# Designing an antibody Fv against a LuxR family regulator

The target is a LuxR family transcriptional regulator from Chitinophagaceae, or possibly one domain of it.

Target sequence: MQTTATNRIETSLSSLSPREVEILYWIAEGKGSKEIAATLHLSVHTVQKHTKNIYRKLDVHNKIEALNKTKWLIASLYRNRN

Starting Fv, with heavy and light chains each numbered sequentially: VH: EVQLVESGGGLVQPGGSLRLSCAASGFTSNNDVMNWVRQAPGKGLEWVANIGSNPSLTYYVDSVRGRFTISRDNAKNSLYLQMNSLRAEDTAVYYCARLQYYDDGDDETEYIYWGQGTLVTVSS VL: DIQMTQSPSTLSASVGDRVTITCRASQSVYSSLAWYQQKPRKAPKLLIYKASSLESGVPSRFSGSGSGTEFTLTISSLQPDDFATYYCQQSEYVEWTFGGGTKVEIK

Structure prediction before any mutation:
């Protein structure tokens, strides 16, 4: 988990695409690959490919690590809601 | 076949408000991200805000945060920009731009569609 | 925040000239770079997407190259219809950024 300014992963949204942020949002909401695929009208394969790309870009191996590294991103998304 | 049409531009005094609309037609899915992009007279293009197909996912450029609100109505295929506390520097042509996703079975591709723009003039 | 630096800002050229416009990103945008042509009072028209893919209906004299942080748009033989302003745009990240534009003028 990134908790200090010097240990922040790359800047805010600059390491992920809009689609990757959207998929990460649904992962954080507890959706599995099949449910995300249904929500976004994608194949399960395409969702899994995006998830692997997210993990690679964040240099993590699983969902828990990904969410810990992007905790500030998820909090930022909630703050942008109206 | 696909079309984006902006409306709601006009002349408004500083401090005033204006609501822009963008009507989308001909799209077969809501698998998209809708954007507002503006261009001040004689200047380049500036991204303003976007909203995902999940309307809770919104982002704004810093200069408009707290003053502009992006929203969408998926049932009406419409995008909105509520602009409050308008300033002279908000004067621009506002374009609706739709990032449409397509899944080709192996990879997801994207394409950006543009409307023709609506002029907002903020002047005393 | 990603900066897109486009050069030159203005270019004077004659019909038949080879024109090259460059765009530099402050961090990698991979291949998620588009080139647009814009004429006065018109919406931008897509020319090149994914750095090098030619949009349908765009003449083959337009080409794009580059990846990562450095990109070029080339017009191999300038035509009268090509006098316009050109913009690069990155779409890799949530916040889109555009280059400052290159106005191509008749010499």

All structures and effects on binding described here are computed predictions, not measurements.

## Heavy Y101Q

Heavy Y101Q is predicted to bind much worse than the starting Fv, our first working design. In CDR-H3, Y101 lies against target R19. An aromatic ring offers arginine a broad, flat surface that glutamine cannot match, which may explain the loss. The mutant has no reliable pose, however, so its own contacts are unknown.

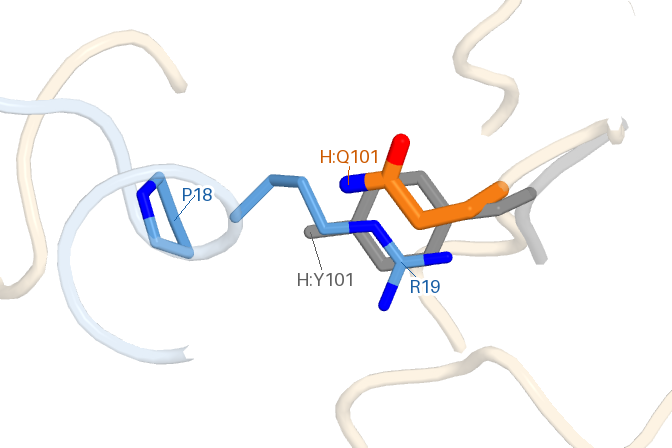
Heavy Y101Q overlaid on the earlier pose near target P18 and R19, with the old side chain gray, the new one orange and target residues blue. These views use one predicted model apiece and draw its polar contacts as dashes; a bond that most other predictions lack is treated as absent in the text.

## Heavy Y101N and D106E

Together, heavy Y101N and D106E are predicted to impair binding severely. The ring beside target R19 again gives way to an amide, while D106, which only grazes target H45 and K49, grows longer and keeps its charge. This design cannot be placed with confidence either. Losing the ring is a plausible cause, but the two effects cannot be separated.

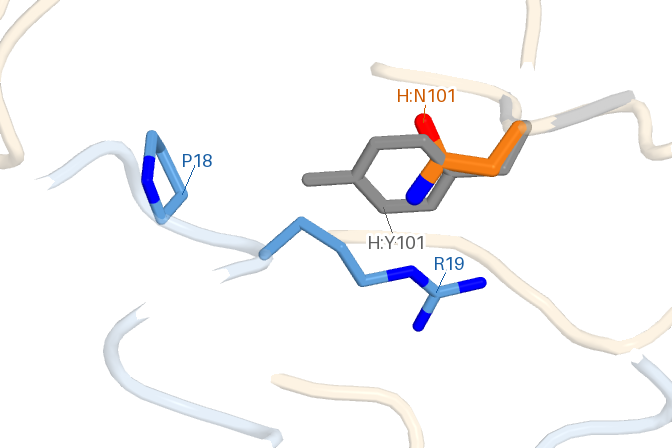
Heavy Y101N superimposed on the earlier pose, with target P18 and R19.

## Heavy S56I and light E92K

The design with heavy S56I and light E92K is predicted to bind worse. S56, in CDR-H2, rests against target R81, and isoleucine makes this position bulkier and nonpolar. E92, in CDR-L3, forms a salt bridge with target K57 but also sits near the like charge of target E20. Lysine could relieve that repulsion, at the price of facing K57 with another positive charge. The resulting pose is too uncertain to show which changes matter.

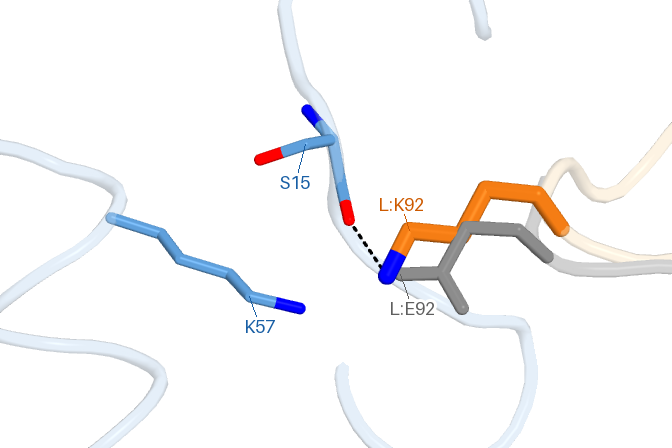
Light E92K with target S15 and K57.

## Heavy G105T

Predicted binding is worse with heavy G105T. This CDR-H3 glycine only brushes target H45, and the mutant yields no dependable pose, so contacts do not explain the result. Glycine allows backbone angles that a branched residue disfavors, and the loop may need that freedom.

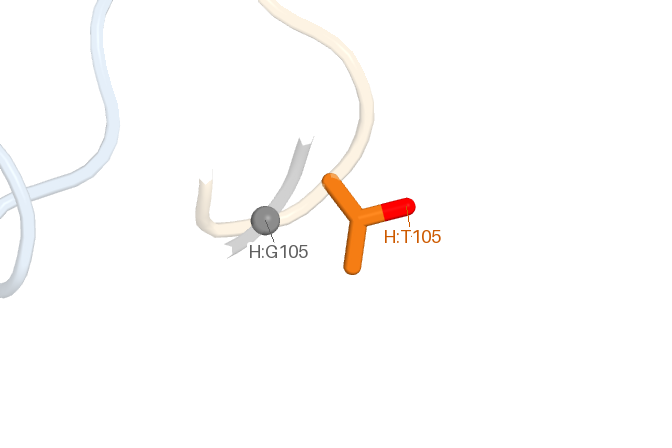
Heavy G105T, with no target residue near enough to be drawn.

## Heavy E108V and light V94L

Combining heavy E108V with light V94L is predicted to impair binding. E108, in CDR-H3, forms a salt bridge with target R19, hydrogen-bonds to target H50 and lies against target L42. Valine can make neither polar interaction. In CDR-L3, V94 nestles among target L13, P18 and V21, where leucine might be crowded. With no trustworthy pose, either mutation could be responsible.

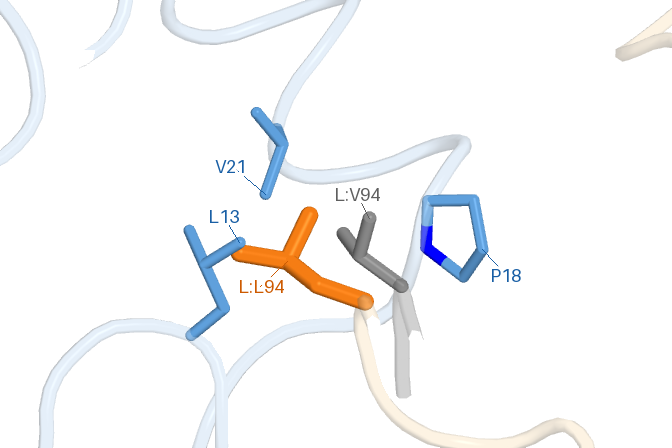
Light V94L overlaid on the earlier pose, with target L13, P18 and V21.

## Heavy E108D

On its own, heavy E108D is predicted to bind worse. Aspartate keeps the negative charge but is one methylene shorter than glutamate. The mutant's placement is uncertain, but the result suggests that where the carboxylate sits relative to target R19 and H50 matters.

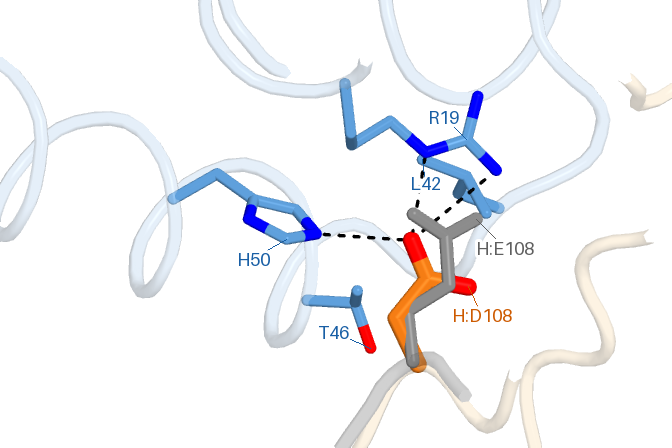
Heavy E108D with target R19, L42, T46 and H50.

## Heavy E108S and light S91I

Heavy E108S paired with light S91I is also predicted to bind worse. Serine lacks the charge for a salt bridge with target R19 and has little reach toward target H50. Light S91, in CDR-L3, makes no consistent contact with the target, though isoleucine there could disturb the loop. No clear pose emerges, and the shares of the two mutations remain unknown.

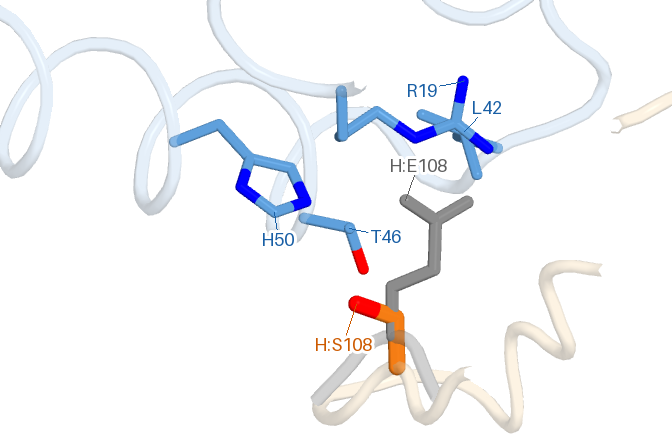
Heavy E108S with target R19, L42, T46 and H50.

## Heavy E108Q

For heavy E108Q, the prediction is much worse binding. Glutamine has nearly the shape of glutamate and can still hydrogen-bond, but it is neutral and cannot form the salt bridge with target R19. Its pose is unresolved. Read alongside E108D, the result suggests that this position needs both charge and length.

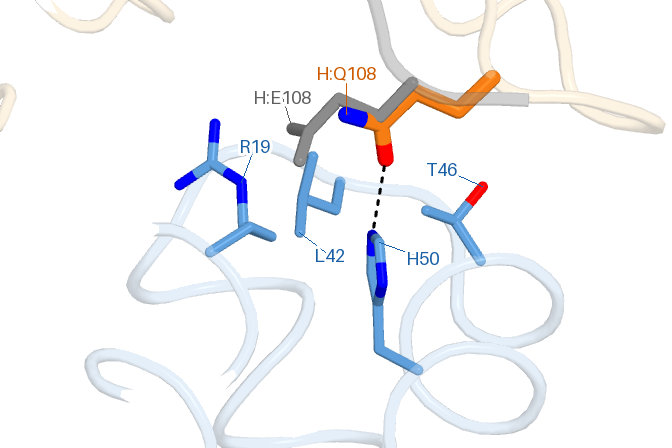
Heavy E108Q with target R19, L42, T46 and H50.

## Light E92N

Light E92N is predicted to impair binding. The shorter, neutral side chain gives up both the attraction to target K57 and the repulsion from target E20. Although the mutant does not settle into a convincing pose, a reasonable inference is that the salt bridge is worth more than the repulsion costs. That also fits the design containing E92K.

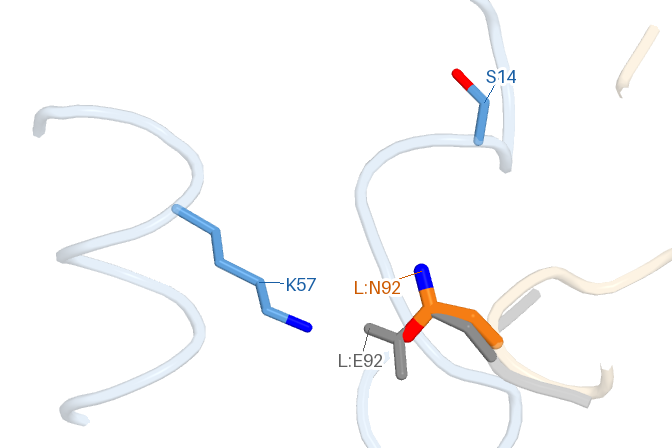
Light E92N superimposed on the earlier pose, with target S14 and K57.

## Heavy L57M and light S91R

With heavy L57M and light S91R, predicted binding is worse. L57, in CDR-H2, sits against target E22, Y25 and L77. Methionine remains hydrophobic but is more flexible, while arginine brings bulk and charge to a light-chain position with no lasting target contact. The modelled complex is too doubtful to implicate either. The starting Fv remains the working design.

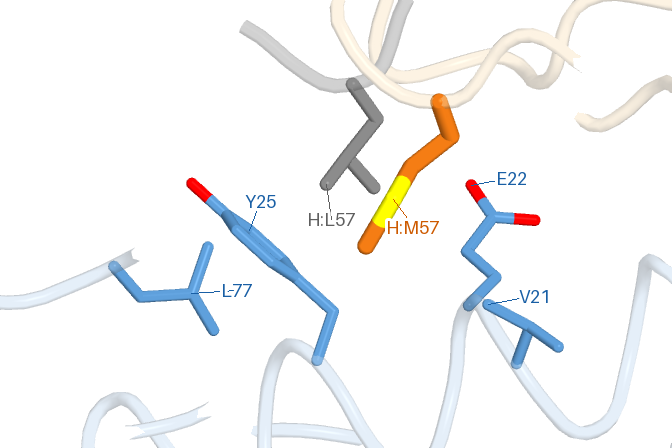
Heavy L57M with target V21, E22, Y25 and L77.

## Heavy N54L

Heavy N54L is predicted to improve binding greatly. In CDR-H2, N54 only skims target E22, Y25 and W26, on one face of a helix. Leucine packs against W26, and its backbone hydrogen-bonds to that residue. Neighboring heavy P55 also settles onto target Y25 and W26.

Some contacts disappear: heavy S53 loses its hydrogen bond to target E22, heavy L57 leaves E22, and heavy T58 loses a hydrogen bond to the backbone of target N80. Covering the aromatic patch with nonpolar side chains apparently outweighs these losses. This becomes the working design.

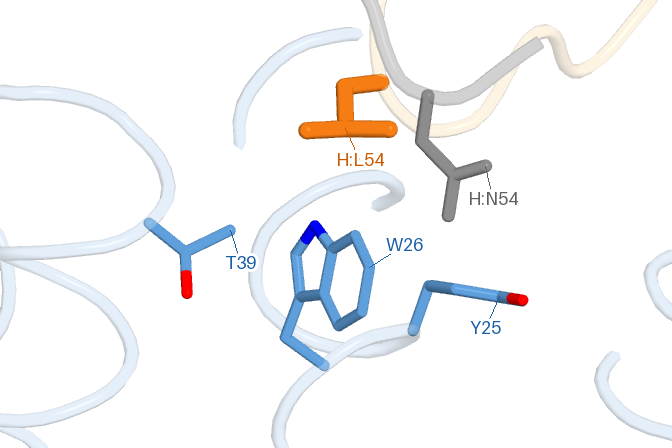
Heavy N54L with target Y25, W26 and T39.

## Heavy Y101F and E108D

Adding heavy Y101F and E108D gives a design predicted to bind much worse. Phenylalanine still lies against target R19. Aspartate keeps the salt bridge with R19 and the hydrogen bond to target H50, and also touches target T46.

Elsewhere, light Y30 gains a hydrogen bond to target R56, and light V94 gains a backbone hydrogen bond with target L16 while leaving target P18. Heavy D103 loses a hydrogen bond to target S43. These exchanges do not readily explain so large a drop.

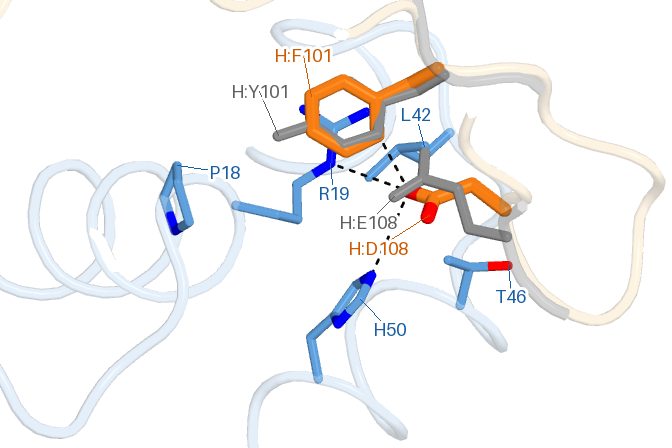
Heavy E108D and Y101F with target P18, R19, L42, T46 and H50.

## Heavy D103E and E108L

Heavy D103E with E108L is predicted to impair binding sharply. D103, in CDR-H3, rests on target L42 and T46 and hydrogen-bonds to target S43 and T46. A longer side chain could overshoot these partners. Leucine at heavy 108 removes the carboxylate that engages target R19 and H50. Both are plausible costs, but there is no credible pose to examine.

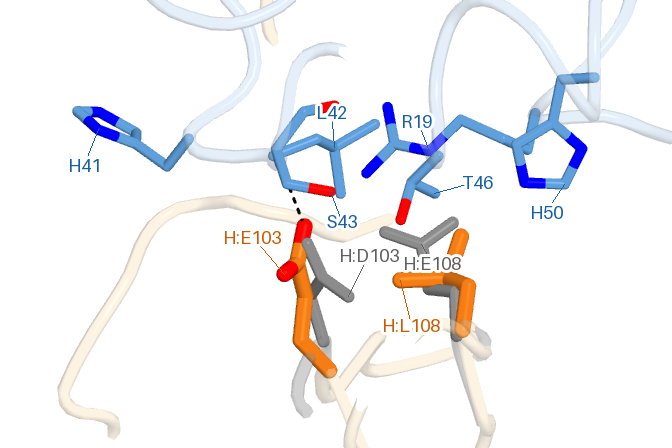
Heavy D103E and E108L with target R19, H41, L42, S43, T46 and H50.

## Heavy Y101E and light Y93E

Much worse binding is predicted for heavy Y101E with light Y93E. Heavy Y101 covers target R19, and light Y93, in CDR-L3, covers target S14 and S15. Glutamate could in principle pair with R19, but the design gives up both aromatic surfaces and adds negative charge to an already acidic CDR-H3. Its position on the target is uncertain, and neither mutation is isolated.

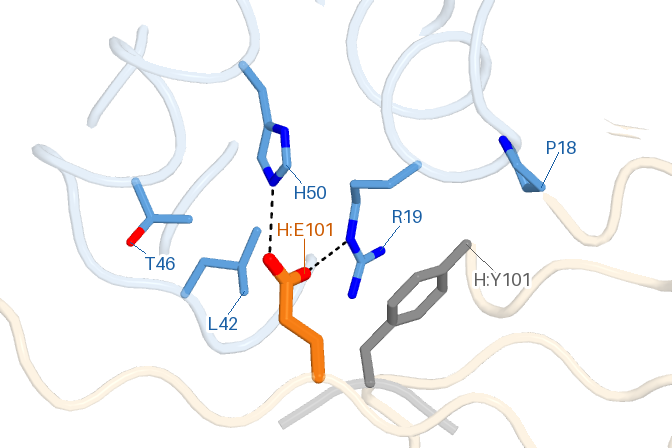
Heavy Y101E with target P18, R19, L42, T46 and H50.

## Heavy E108D on the N54L background

Heavy E108D, now added alone to the N54L design, is again predicted to bind worse. Aspartate preserves the salt bridge with target R19 and the hydrogen bond to target H50, and it packs against target T46 and H50. Light V94, however, loses contact with target P18. Perhaps the shorter side chain reaches its partners only by shifting the Fv.

The drop is smaller than when Y101F accompanies it. This suggests that removing the tyrosine hydroxyl carries its own cost, at least alongside E108D.

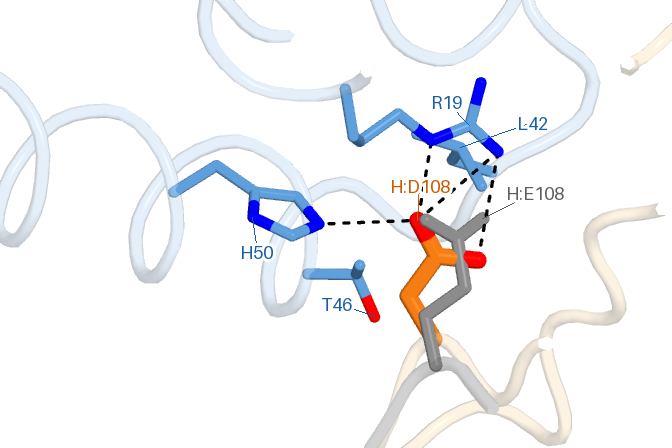
Heavy E108D in the N54L design, with target R19, L42, T46 and H50.

## Heavy G52F and L54P

Heavy G52F and L54P together are predicted to improve binding. In CDR-H2, G52 scarcely reaches target E22, whereas phenylalanine lies against both target P18 and E22. P54 gives up leucine's backbone hydrogen bond to target W26 but spreads its packing across target E22, Y25 and W26.

Heavy P55 leaves Y25 and W26, and heavy D103 loses a hydrogen bond to target S43. Meanwhile heavy L99 gains contact with target P18, and heavy E108 with target L42. The phenyl ring may fill empty space while proline stiffens the loop, but the gain can be credited only to the pair. Both mutations enter the working design.

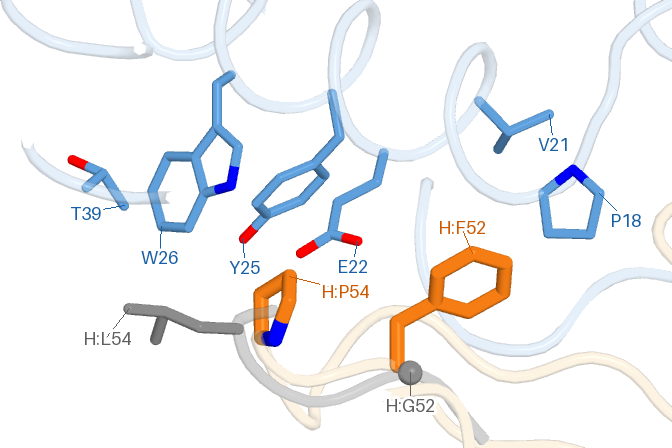
Heavy L54P and G52F with target P18, V21, E22, Y25, W26 and T39.

## Heavy L57V and L99W

The design adding heavy L57V and L99W is predicted to bind much worse. L57 spans target Y25 and W72, but the shorter valine reaches only Y25. L99, in CDR-H3, rests on target P18, whereas tryptophan finds no stable target contact, perhaps because it is too large to fit.

Heavy Y101 also loses a hydrogen bond to the backbone of target R19, and light Y93 leaves target S15. New contacts between heavy framework R65 and target N7 apparently do not compensate. Neither mutation is kept.

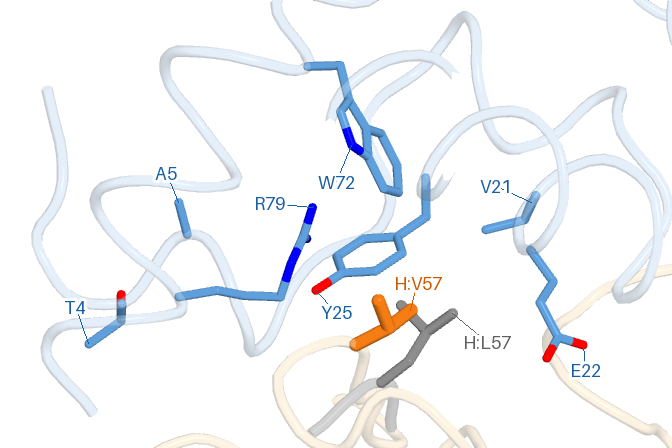
Heavy L57V with target T4, A5, V21, E22, Y25, W72 and R79.

## The final design

The best design overall differs from the start by heavy G52F and N54P, the latter reached by way of leucine. It is predicted to bind much better than the starting Fv, with moderate confidence in the modelled interface.

Final sequence: VH: EVQLVESGGGLVQPGGSLRLSCAASGFTSNNDVMNWVRQAPGKGLEWVANIFSPPSLTYYVDSVRGRFTISRDNAKNSLYLQMNSLRAEDTAVYYCARLQYYDDGDDETEYIYWGQGTLVTVSS VL: DIQMTQSPSTLSASVGDRVTITCRASQSVYSSLAWYQQKPRKAPKLLIYKASSLESGVPSRFSGSGSGTEFTLTISSLQPDDFATYYCQQSEYVEWTFGGGTKVEIK

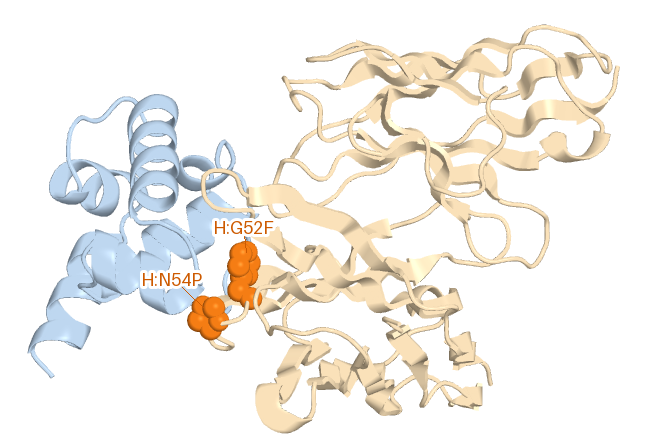
The final complex, with the target pale blue, the binder pale orange and side chains that differ from the start shown as orange spheres.

## What this target wants from a binder

The predictions favor nonpolar coverage of the target helix carrying P18, V21, E22, Y25 and W26. Both improvements come from CDR-H2 positions that originally make little contact there. Heavy 54 suits leucine or, together with phenylalanine at heavy 52, proline. Leucines at heavy 57 and 99, heavy Y59 and light V94 complete this surface in the final model.

Around target R19, the predictions favor tyrosine at heavy 101 and glutamate at heavy 108. The tyrosine supplies a ring and a hydrogen bond to the target backbone, and the glutamate supplies a charge at the right distance for R19 and H50. Every design that replaces either residue is predicted to bind worse. The final model also retains heavy N31 hydrogen-bonded to target R19 and L40, heavy D103 against target L42, and light Y93 against target S15. Acidic side chains meet the target's lysines, with heavy D107 at K49 and light E92 at K57.

The predictions argue against shortening or neutralizing heavy E108, removing the charge of light E92, and replacing heavy G105 with threonine. Shrinking heavy L57 while enlarging heavy L99 is also disfavored, though that evidence applies only to the pair.